The target is a DUF3892 domain-containing protein from Leuconostoc, or possibly one domain of it. The site spans a helix and neighbouring strands and loops, mixing hydrophobic and acidic side chains. The binder is a 126-residue nanobody, with residues numbered sequentially along each chain.

Target sequence: MTKYYIYKVHYTDNHDQFDEVEVFRTIDGQKFSIKTTTKIKRDAMIEKMMAGVIFETIHQKFGSTKWYRGKEIIIDDDSYIKTESSVKKSDNLGRLPEY

Starting nanobody: QVQLQESGGGLVQAGGSLRLSCAASERLFDVKFMGWFRQGPGKEREFAAAISRKTGITYYADSVKGRFTISRDNDKNTVYLQMNSLKPDDTAVYYCAAFNLTASSRYPGGFFEAYWGQGTQVTVSS

Predicted starting complex, target first:
């Protein structure tokens, strides 16, 4: 089972959608290395989800070196990707650093 | 009740082409994707290709990119899979699916609620 942790997001200028995420890949389904990152475009992320890949957010609190797991990614329709159910017509990966 | 019917499967030599079709028996409501999954001998079902019913954006497994092309009809209830440069490893039962996508850690492959066809056999001989 392949799993990625999303730790950064690049939103389009109007913040309706993201176009790219930066991720850590898991080593054994749970552990990951902060030294090996990759960027995944929105459509490639959807392709990977169709192939059974799991995406979950991860974050650091201000002033901490410790990582905290966030939430699994859901898709309400093919235009919006979210960490929770919502009627809002936009992508929303929660509070992640933006680049 | 929605039923999906595949057609176009068969036996073909390596390097050849086939075109699969899948038609829904009635209108699909609240289904955002149609696509194709395949199951080779002794393997689990795997994603091959999908198309968004709303936007027409296409998605492919790495193993078929550049060789397979998915398309749809104007009413978005029929999809086609053009399979070129076929290899013996493409031998599988090909299942049409109409589905929404939800990520989950509970199933290998991140399953979703779906309408499934009965499957059509594609056999690629060397």
């Amino acid at each position: 089972m392949t799993k990625y942790y999303i730790y950064k997001v690049h939103y389009t200028d109007n913040h309706d959608q993201f176009d790219e995420v930066e991720v850590f890949r898991t080593i054994d389904g749970q552990k990951f290395s902060i030294k090996t990152t990759t960027k995944i475009k929105r459509d490639a992320m959807i392709e990977k989800m169709m192939a059974g890949v799991i995406f979950e957010t991860i974050h650091q609190k201000f002033g901490s070196t410790k990582w905290y797991r966030g939430k699994e990614i859901i898709i309400d329709d093919d235009s919006y990707i979210k960490t929770e159910s919502s009627v809002k017509k936009s992508d929303n990966l929660g509070r992640l650093p933006e680049y | 009740q929605v039923q999906l019917q595949e057609s176009g499967g068969g036996l073909v030599q390596a390097g050849g082409s086939l075109r699969l079709s899948c038609a829904a028996s009635e209108r699909l409501f609240d289904v955002k994707f149609m696509g194709w999954f395949r199951q080779g001998p002794g393997k689990e079902r795997e994603f091959a290709a999908a198309i968004s019913r709303k936007t027409g954006i296409t998605y492919y497994a790495d193993s078929v990119k550049g060789r397979f092309t998915i398309s749809r009809d104007n009413d978005k209830n029929t999809v086609y899979l053009q399979m070129n440069s076929l290899k013996p490893d493409d031998t599988a039962v090909y299942y049409c699916a109409a589905f929404n996508l939800t990520a989950s850690s509970r199933y290998p492959g991140g399953f979703f609620e779906a309408y499934w066809g009965q499957g059509t056999q594609v056999t690629v001989s060397s």

All structures and effects on binding described here are computed, not measured. Each variant is compared with the parent sequence, the best design up to that point. Substitutions are always in the binder, and target residues are marked as such.

The first variant combines Lys32 to Met and Phe33 to Met in CDR1 with Phe99 to Tyr and Gly109 to Leu in CDR3. Lys32 lies against target Asp77 and Phe33 against target Met50, which the other two graze. The set is predicted to be neutral for binding, and the parent stays. In a shifted pose, both methionines make only light contact, while Tyr99 hydrogen-bonds to the backbone of target Met50. Gains and losses may cancel.

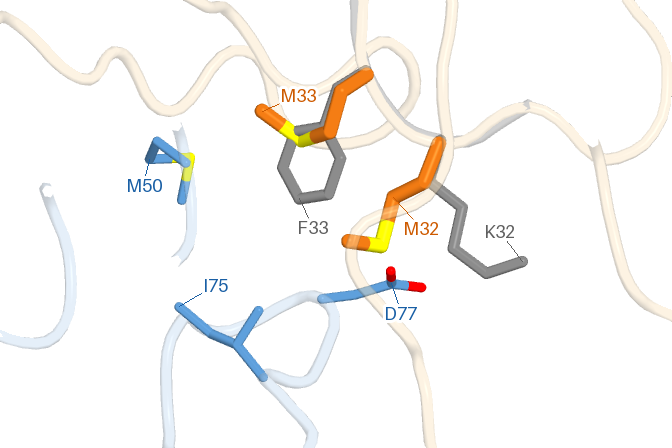
Lys32 to Met and Phe33 to Met near target Met50, Ile75 and Asp77, with the old binder laid onto the new pose (old side chains gray, new orange, target residues blue). Dashes in these pictures mark polar contacts in a single prediction; the text counts only contacts that most of the models share.

Next come Thr55 to Tyr, Tyr59 to Arg, Ser104 to His and Gly110 to Thr. Of these, only CDR2 residue Tyr59 has substantial contact, covering target Asp43, Ile46, Glu47 and Met50. Under this variant, interaction is predicted to be strongly disfavoured. No reliable complex emerges. Arginine may suit the acidic residues yet replace the ring poorly over the hydrophobic ones, though its effect is not isolated.

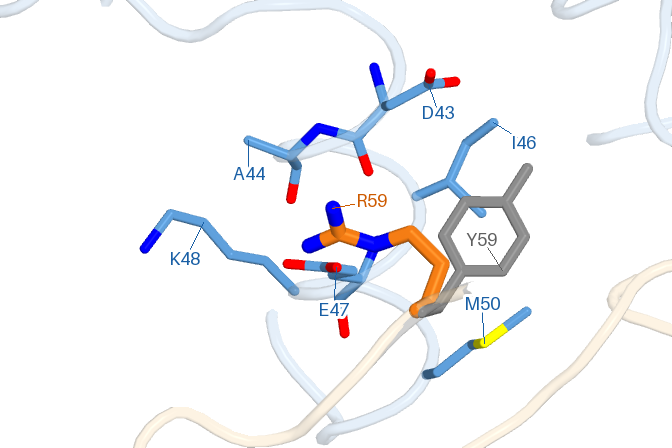
Tyr59 to Arg, laid onto the earlier pose, near target Asp43, Ile46, Glu47 and Met50.

Another variant carries Lys54 to Arg, Tyr59 to Phe, Leu101 to Ile and Gly109 to Glu. Tyr59 covers the target helix, Leu101 rests on target Met50 and Ile75, and Lys54 and Gly109 make glancing contacts. It is expected to bind far less tightly than the parent. Its placement is uncertain, so no substitution can be singled out, although the glutamate adds negative charge near an acidic site.

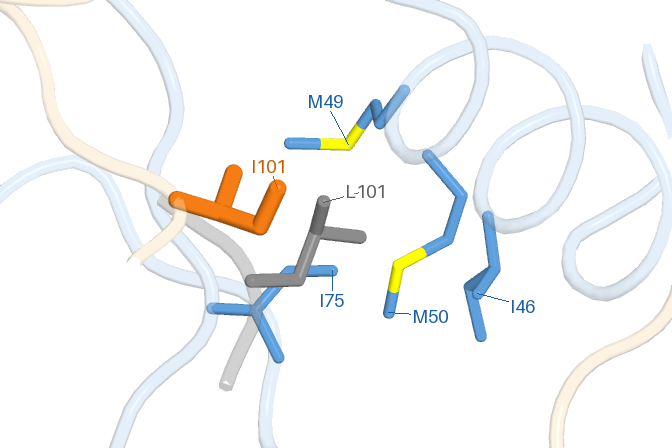
Leu101 to Ile beside target Ile46, Met49, Met50 and Ile75.

Ser105 to Asn changes a CDR3 residue that brushes target Glu72. With it in place, predicted binding stays level. Asn105 has no persistent contact, suggesting that the serine's contact matters little.

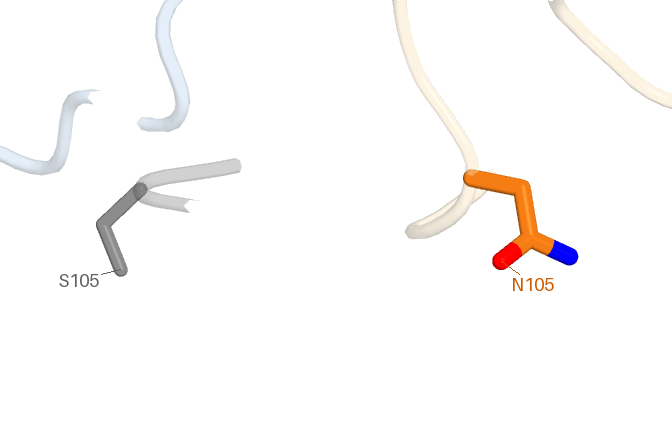
Ser105 to Asn, with the old binder laid onto the new pose and no target residue close enough to draw.

Thr58 to His alters a CDR2 residue in slight contact with target Glu47. Given this substitution, modelled binding is essentially unchanged. The histidine does not engage the target in this pose, and the parent is kept.

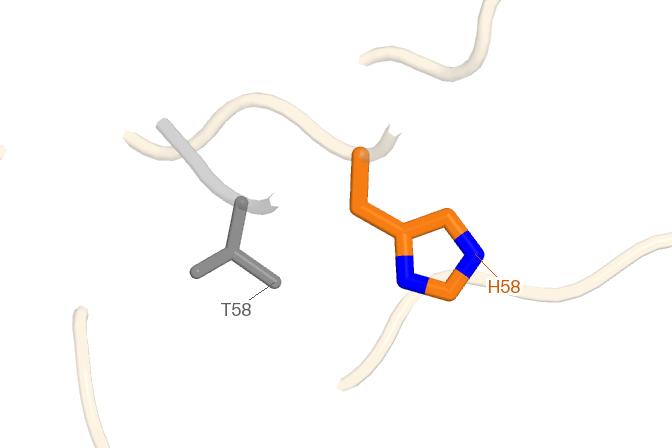
Thr58 to His, with no target residue near enough to show.

Tyr59 to Pro replaces the ring covering target Asp43, Ile46, Glu47 and Met50. The resulting sequence is predicted to bind much more loosely, with no dependable docking. Besides removing the ring, proline restricts the backbone and lacks an amide hydrogen, which may distort this stretch of CDR2.

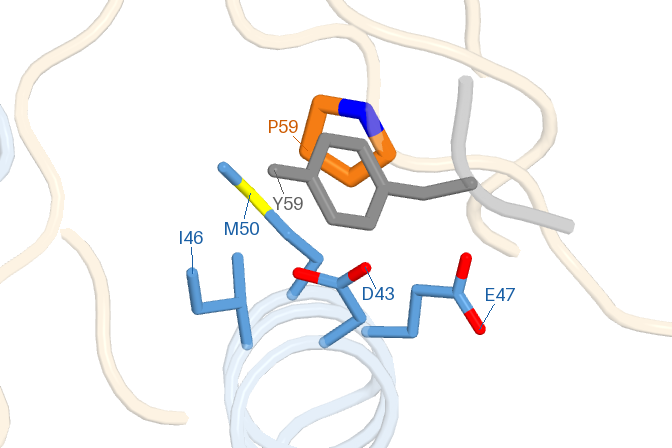
Tyr59 to Pro beside target Asp43, Ile46, Glu47 and Met50.

Leu28 to Ile, Phe29 to Ser, Lys32 to Tyr and Ser104 to Leu follow together. The first two residues make no lasting contact, Lys32 meets target Asp77, and Ser104 grazes target Glu72. The predicted effect on binding is neutral, and the parent stands. The binder shifts, setting Tyr32 against target Asp76 and Asp77 and Phe33 against target Ile75. The lost backbone hydrogen bond from binder Tyr60 to target Glu47 may offset these gains.

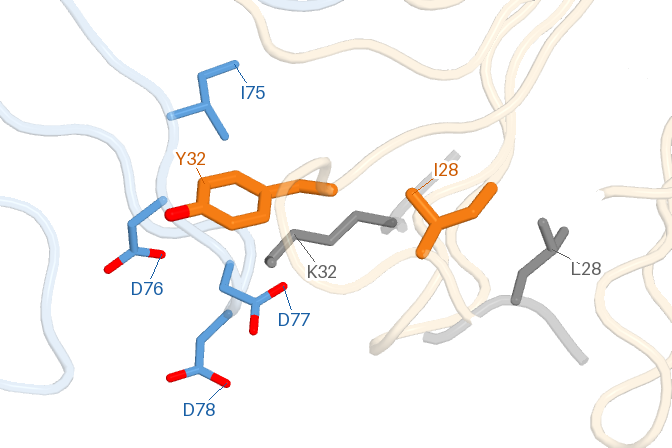
Lys32 to Tyr and Leu28 to Ile, with target Ile75, Asp76, Asp77 and Asp78.

The next variant joins Val31 to Ala, Leu101 to Ile, Ser104 to Arg and Phe112 to Arg. Leu101 contacts target Met50 and Ile75, Ser104 skims target Glu72, and the others have no stable contact. Interaction is predicted to be favoured, and this becomes the parent sequence. In a shifted pose, Ile101 also reaches target Met49, Phe33 gains target Ile75, and Lys54 meets target Asp77, though the Tyr60 hydrogen bond is lost. Fuller hydrophobic packing may help, as may added positive charge, but neither arginine forms a salt bridge with the target.

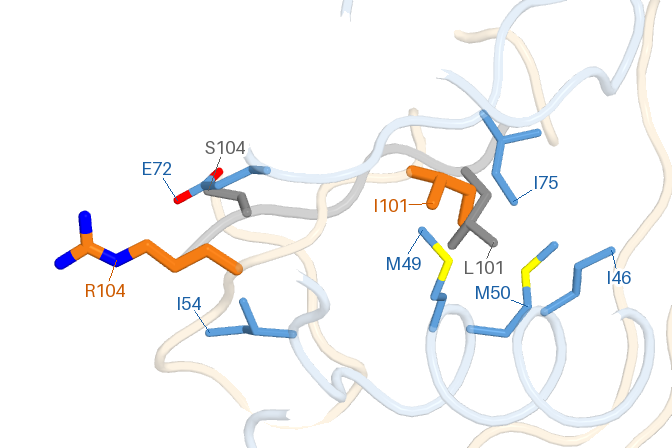
Leu101 to Ile and Ser104 to Arg near target Met49, Met50, Glu72 and Ile75.

Tyr59 to Gly removes a side chain that now lies on target Ile46 and Met50 and hydrogen-bonds to target Ser79. Taken alone, it may well tighten predicted binding, and it is carried forward. Gly59 makes little contact, but Tyr60 regains its backbone hydrogen bond to target Glu47, Thr55 settles against target Ser79, and Lys32 reaches target Asp76. Glycine probably lets the surrounding residues seat better without imposing proline's backbone constraint.

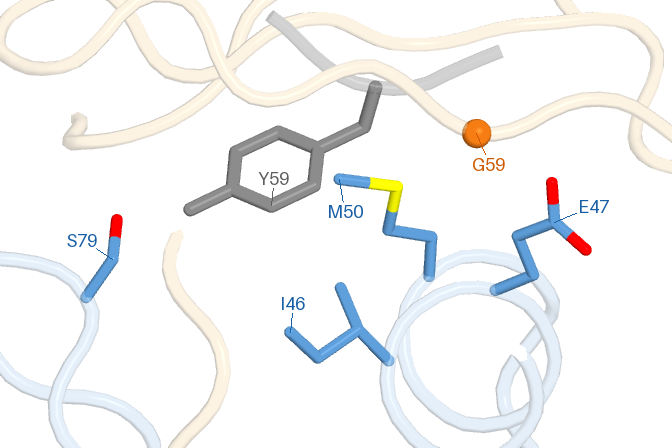
Tyr59 to Gly beside target Ile46, Glu47, Met50 and Ser79.

Ile101 to Leu restores the starting residue where isoleucine contacts target Met49, Met50 and Ile75 and forms a backbone hydrogen bond with the last. With leucine in place, predicted binding falls, so isoleucine stays. Leucine keeps all these contacts, so they do not explain the difference. Isoleucine's beta-branched shape may better support the extended backbone that pairs with the target strand.

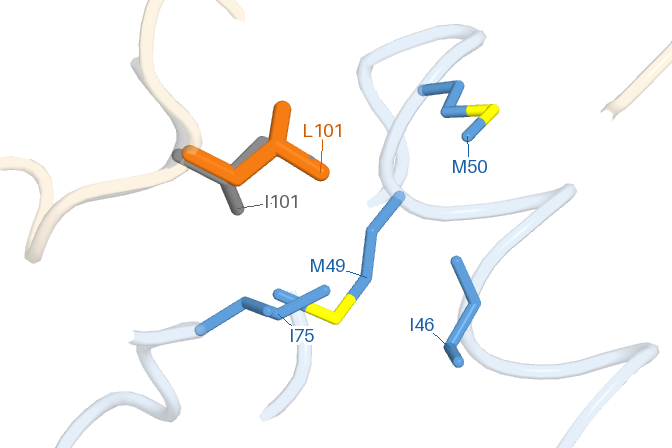
Ile101 to Leu against target Ile46, Met49, Met50 and Ile75.

Phe33 to Glu, Phe99 to Tyr, Arg106 to Lys and Phe111 to Tyr are then combined. Phe33 spans target Met50 and Ile75, Phe99 and Arg106 touch the target lightly, and Phe111 has no regular contact. Predicted binding drops sharply. The pose moves, and although both tyrosines hydrogen-bond to target backbone, Glu33 only grazes target Met50 and Lys32 loses its salt bridge to target Asp77. A carboxylate on a hydrophobic patch beside acidic residues is a plausible cause.

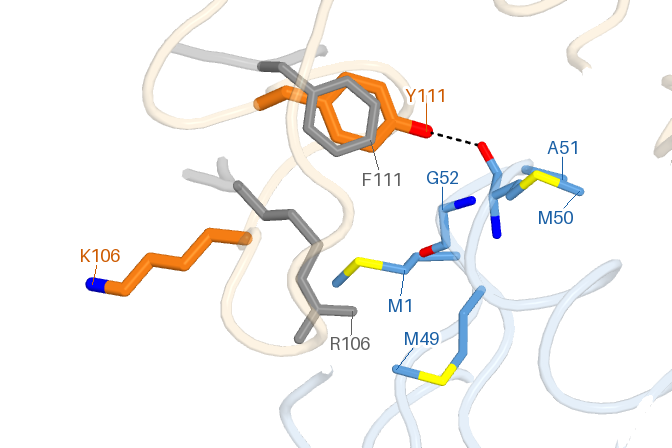
Arg106 to Lys and Phe111 to Tyr near target Met1, Met49, Met50 and Gly52, with the old binder laid onto the new pose.

A further variant has Lys32 to Gln, Ile57 to His, Ile101 to Met and Arg106 to Val. Lys32 pairs with target Asp77, Ile57 rests on target Ser79, Ile101 sits on the hydrophobic patch, and Arg106 brushes target Ile54 and Glu72. This sequence is predicted to bind more loosely. Met101 preserves the isoleucine's contacts and His57 finds the target helix, but Gln32 trades the salt bridge for hydrogen bonds to target backbone. The binder also shifts, detaching Thr55 from target Asp78 and Ser79. These polar losses may outweigh the gains.

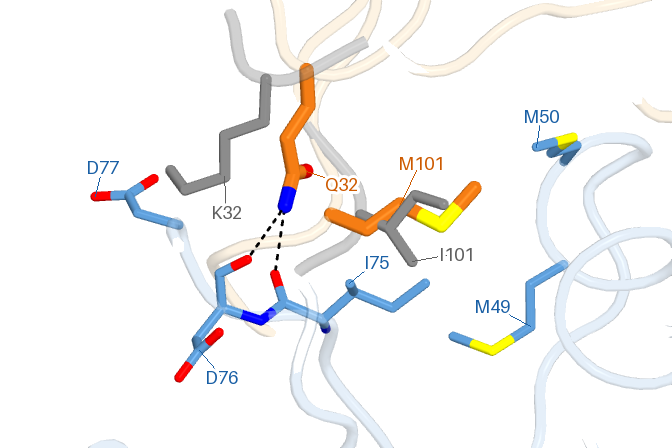
Ile101 to Met and Lys32 to Gln near target Met49, Met50, Ile75, Asp76 and Asp77.

Ser52 to Phe, Gly59 to His, Phe99 to Asn and Pro108 to Tyr come next. Ser52 skims target Ser79, Gly59 and Phe99 skim the target helix, and Pro108 lies against target Met1. The set is predicted to be highly detrimental to binding. Phe52 contacts target Met50, Ile75 and Ser79, and His59 meets target Ile46, but in the altered pose Phe33 loses target Ile75 and Thr55 loses target Ser79. The added bulk in CDR2 may displace better-placed side chains.

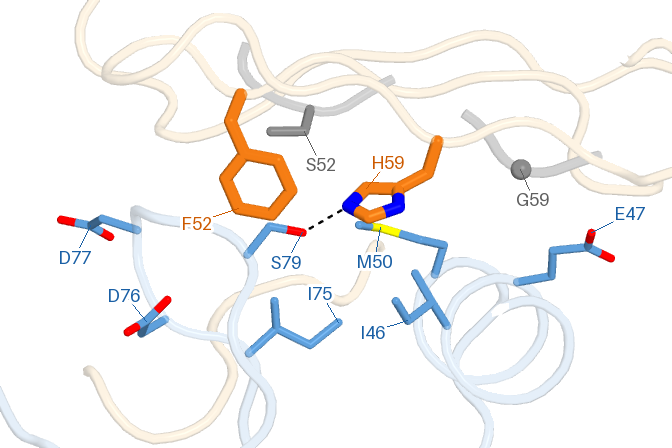
Ser52 to Phe and Gly59 to His near target Ile46, Met50, Ile75 and Ser79.

Tyr107 to His changes a CDR3 residue that just reaches target Gly52. Interaction is predicted to be unaffected, and the parent remains. His107 makes no sustained contact, consistent with a peripheral position.

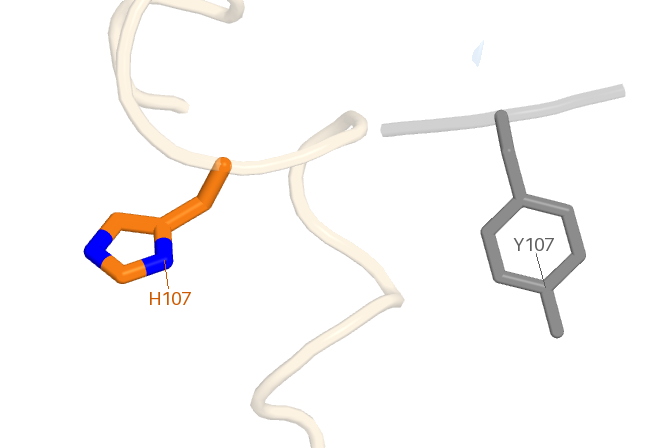
Tyr107 to His, with the old binder laid onto the new pose and no target residue within drawing range.

Phe29 to Ser and Arg106 to Glu now accompany the reversions Gly59 to Tyr and Ile101 to Leu. Phe29 has no settled contact, Arg106 and Gly59 touch lightly, and Ile101 pairs with target Ile75. This variant is expected to bind much less tightly. Tyr59 recovers its contacts, but Tyr60 and Leu101 lack their backbone hydrogen bonds to the target, and binder Asp62 approaches the like-charged target Glu47. Both reversions are predicted to be less favourable in single comparisons, and the charge reversal may add to the cost.

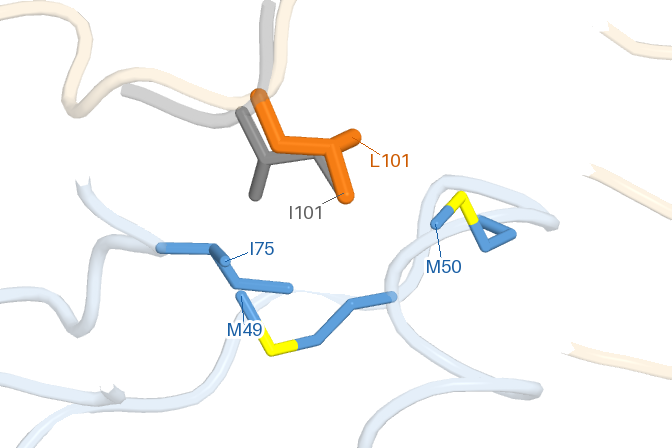
Ile101 to Leu beside target Met49, Met50 and Ile75.

Phe33 to Leu replaces the ring spanning target Met50 and Ile75 with a smaller hydrophobic group. Predicted binding falls steeply, and no trustworthy pose is obtained. Hydrophobicity alone seems insufficient here, and the ring's breadth may be needed to reach both residues.

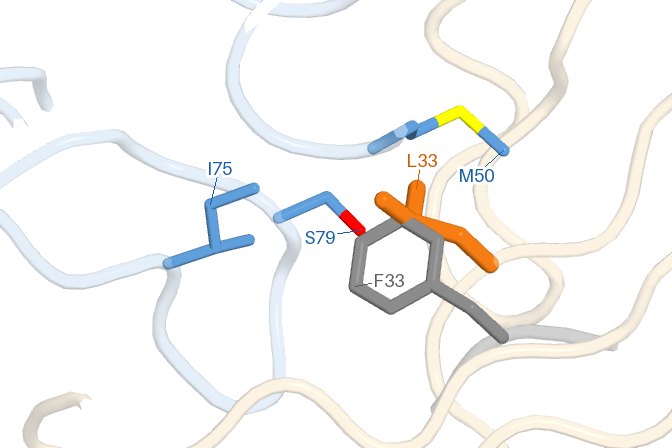
Phe33 to Leu near target Met50, Ile75 and Ser79.

Ala50 to Leu, Ile57 to Thr, Arg106 to Gln and Pro108 to Lys form the next variant. Binder Ala50 sits against target Met50, Ile57 against target Ser79 and Pro108 against target Met1, while Arg106 makes slight contact. Modelled binding drops markedly. The complex cannot be placed with confidence, leaving the cause open, although leucine could crowd target Met50.

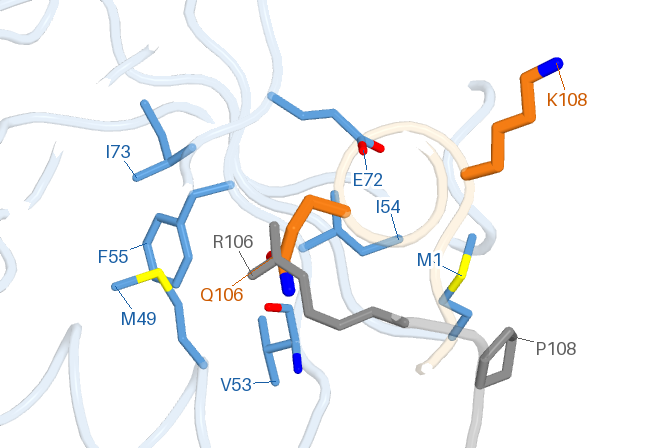
Arg106 to Gln and Pro108 to Lys, laid onto the earlier pose, near target Met1, Ile54, Glu72 and Ile73.

Thr58 to His is tested in the current parent, where threonine grazes target Glu47 and Met50. This sequence is predicted to bind more tightly and is adopted. His58 only brushes target Met50, but neighbouring Ile57 now rests against that methionine. The benefit therefore appears indirect. Since the same substitution is neutral in the starting design, it may depend on intervening changes such as the adjacent Gly59.

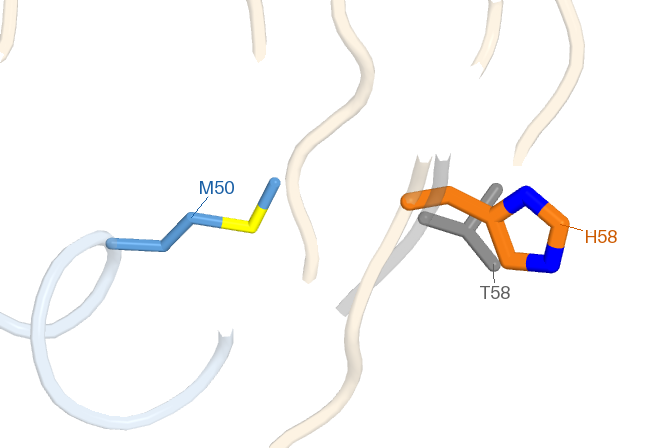
Thr58 to His beside target Met50.

This last variant is the best overall, with a confidently modelled interface and much better predicted binding than the start. It carries Val31 to Ala, Thr58 to His, Tyr59 to Gly, Leu101 to Ile, Ser104 to Arg and Phe112 to Arg.

Final nanobody: QVQLQESGGGLVQAGGSLRLSCAASERLFDAKFMGWFRQGPGKEREFAAAISRKTGIHGYADSVKGRFTISRDNDKNTVYLQMNSLKPDDTAVYYCAAFNITARSRYPGGFREAYWGQGTQVTVSS

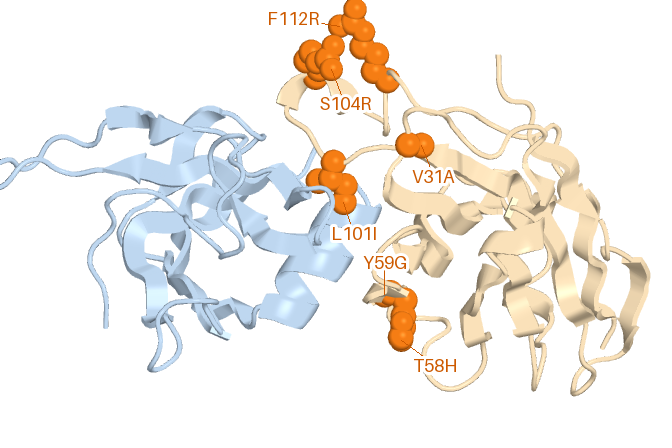
The final complex, with the target pale blue, the binder pale orange and side chains differing from the start as orange spheres.

The predictions favour a binder that encloses target Met50 with hydrophobic side chains, here Phe33, Phe47, Ala50, Ile57, Ile101 and Phe111. Single substitutions support an aromatic ring at binder position 33 and isoleucine at 101, both also reaching target Ile75, with glycine at 59 and, in that setting, histidine at 58.

Around this core, the favoured design meets target acids with lysines: Lys32 pairs with target Asp77, Lys54 with target Asp78 and Lys65 with target Glu47. Binder Tyr60, Thr55 and Arg106 add hydrogen bonds involving target Glu47, Ser79 and Ile73, respectively, although these polar contacts are not tested individually. Binder Asp62 remains near target Glu47, a possible repulsion, while positions 105 and 107 tolerate the changes tried.

The predictions argue against proline at binder position 59 and leucine at 33 or, more mildly, at 101. Less certainly, because the evidence comes from combined substitutions, they disfavour new acidic residues facing the site and added bulk at binder positions 50 and 52.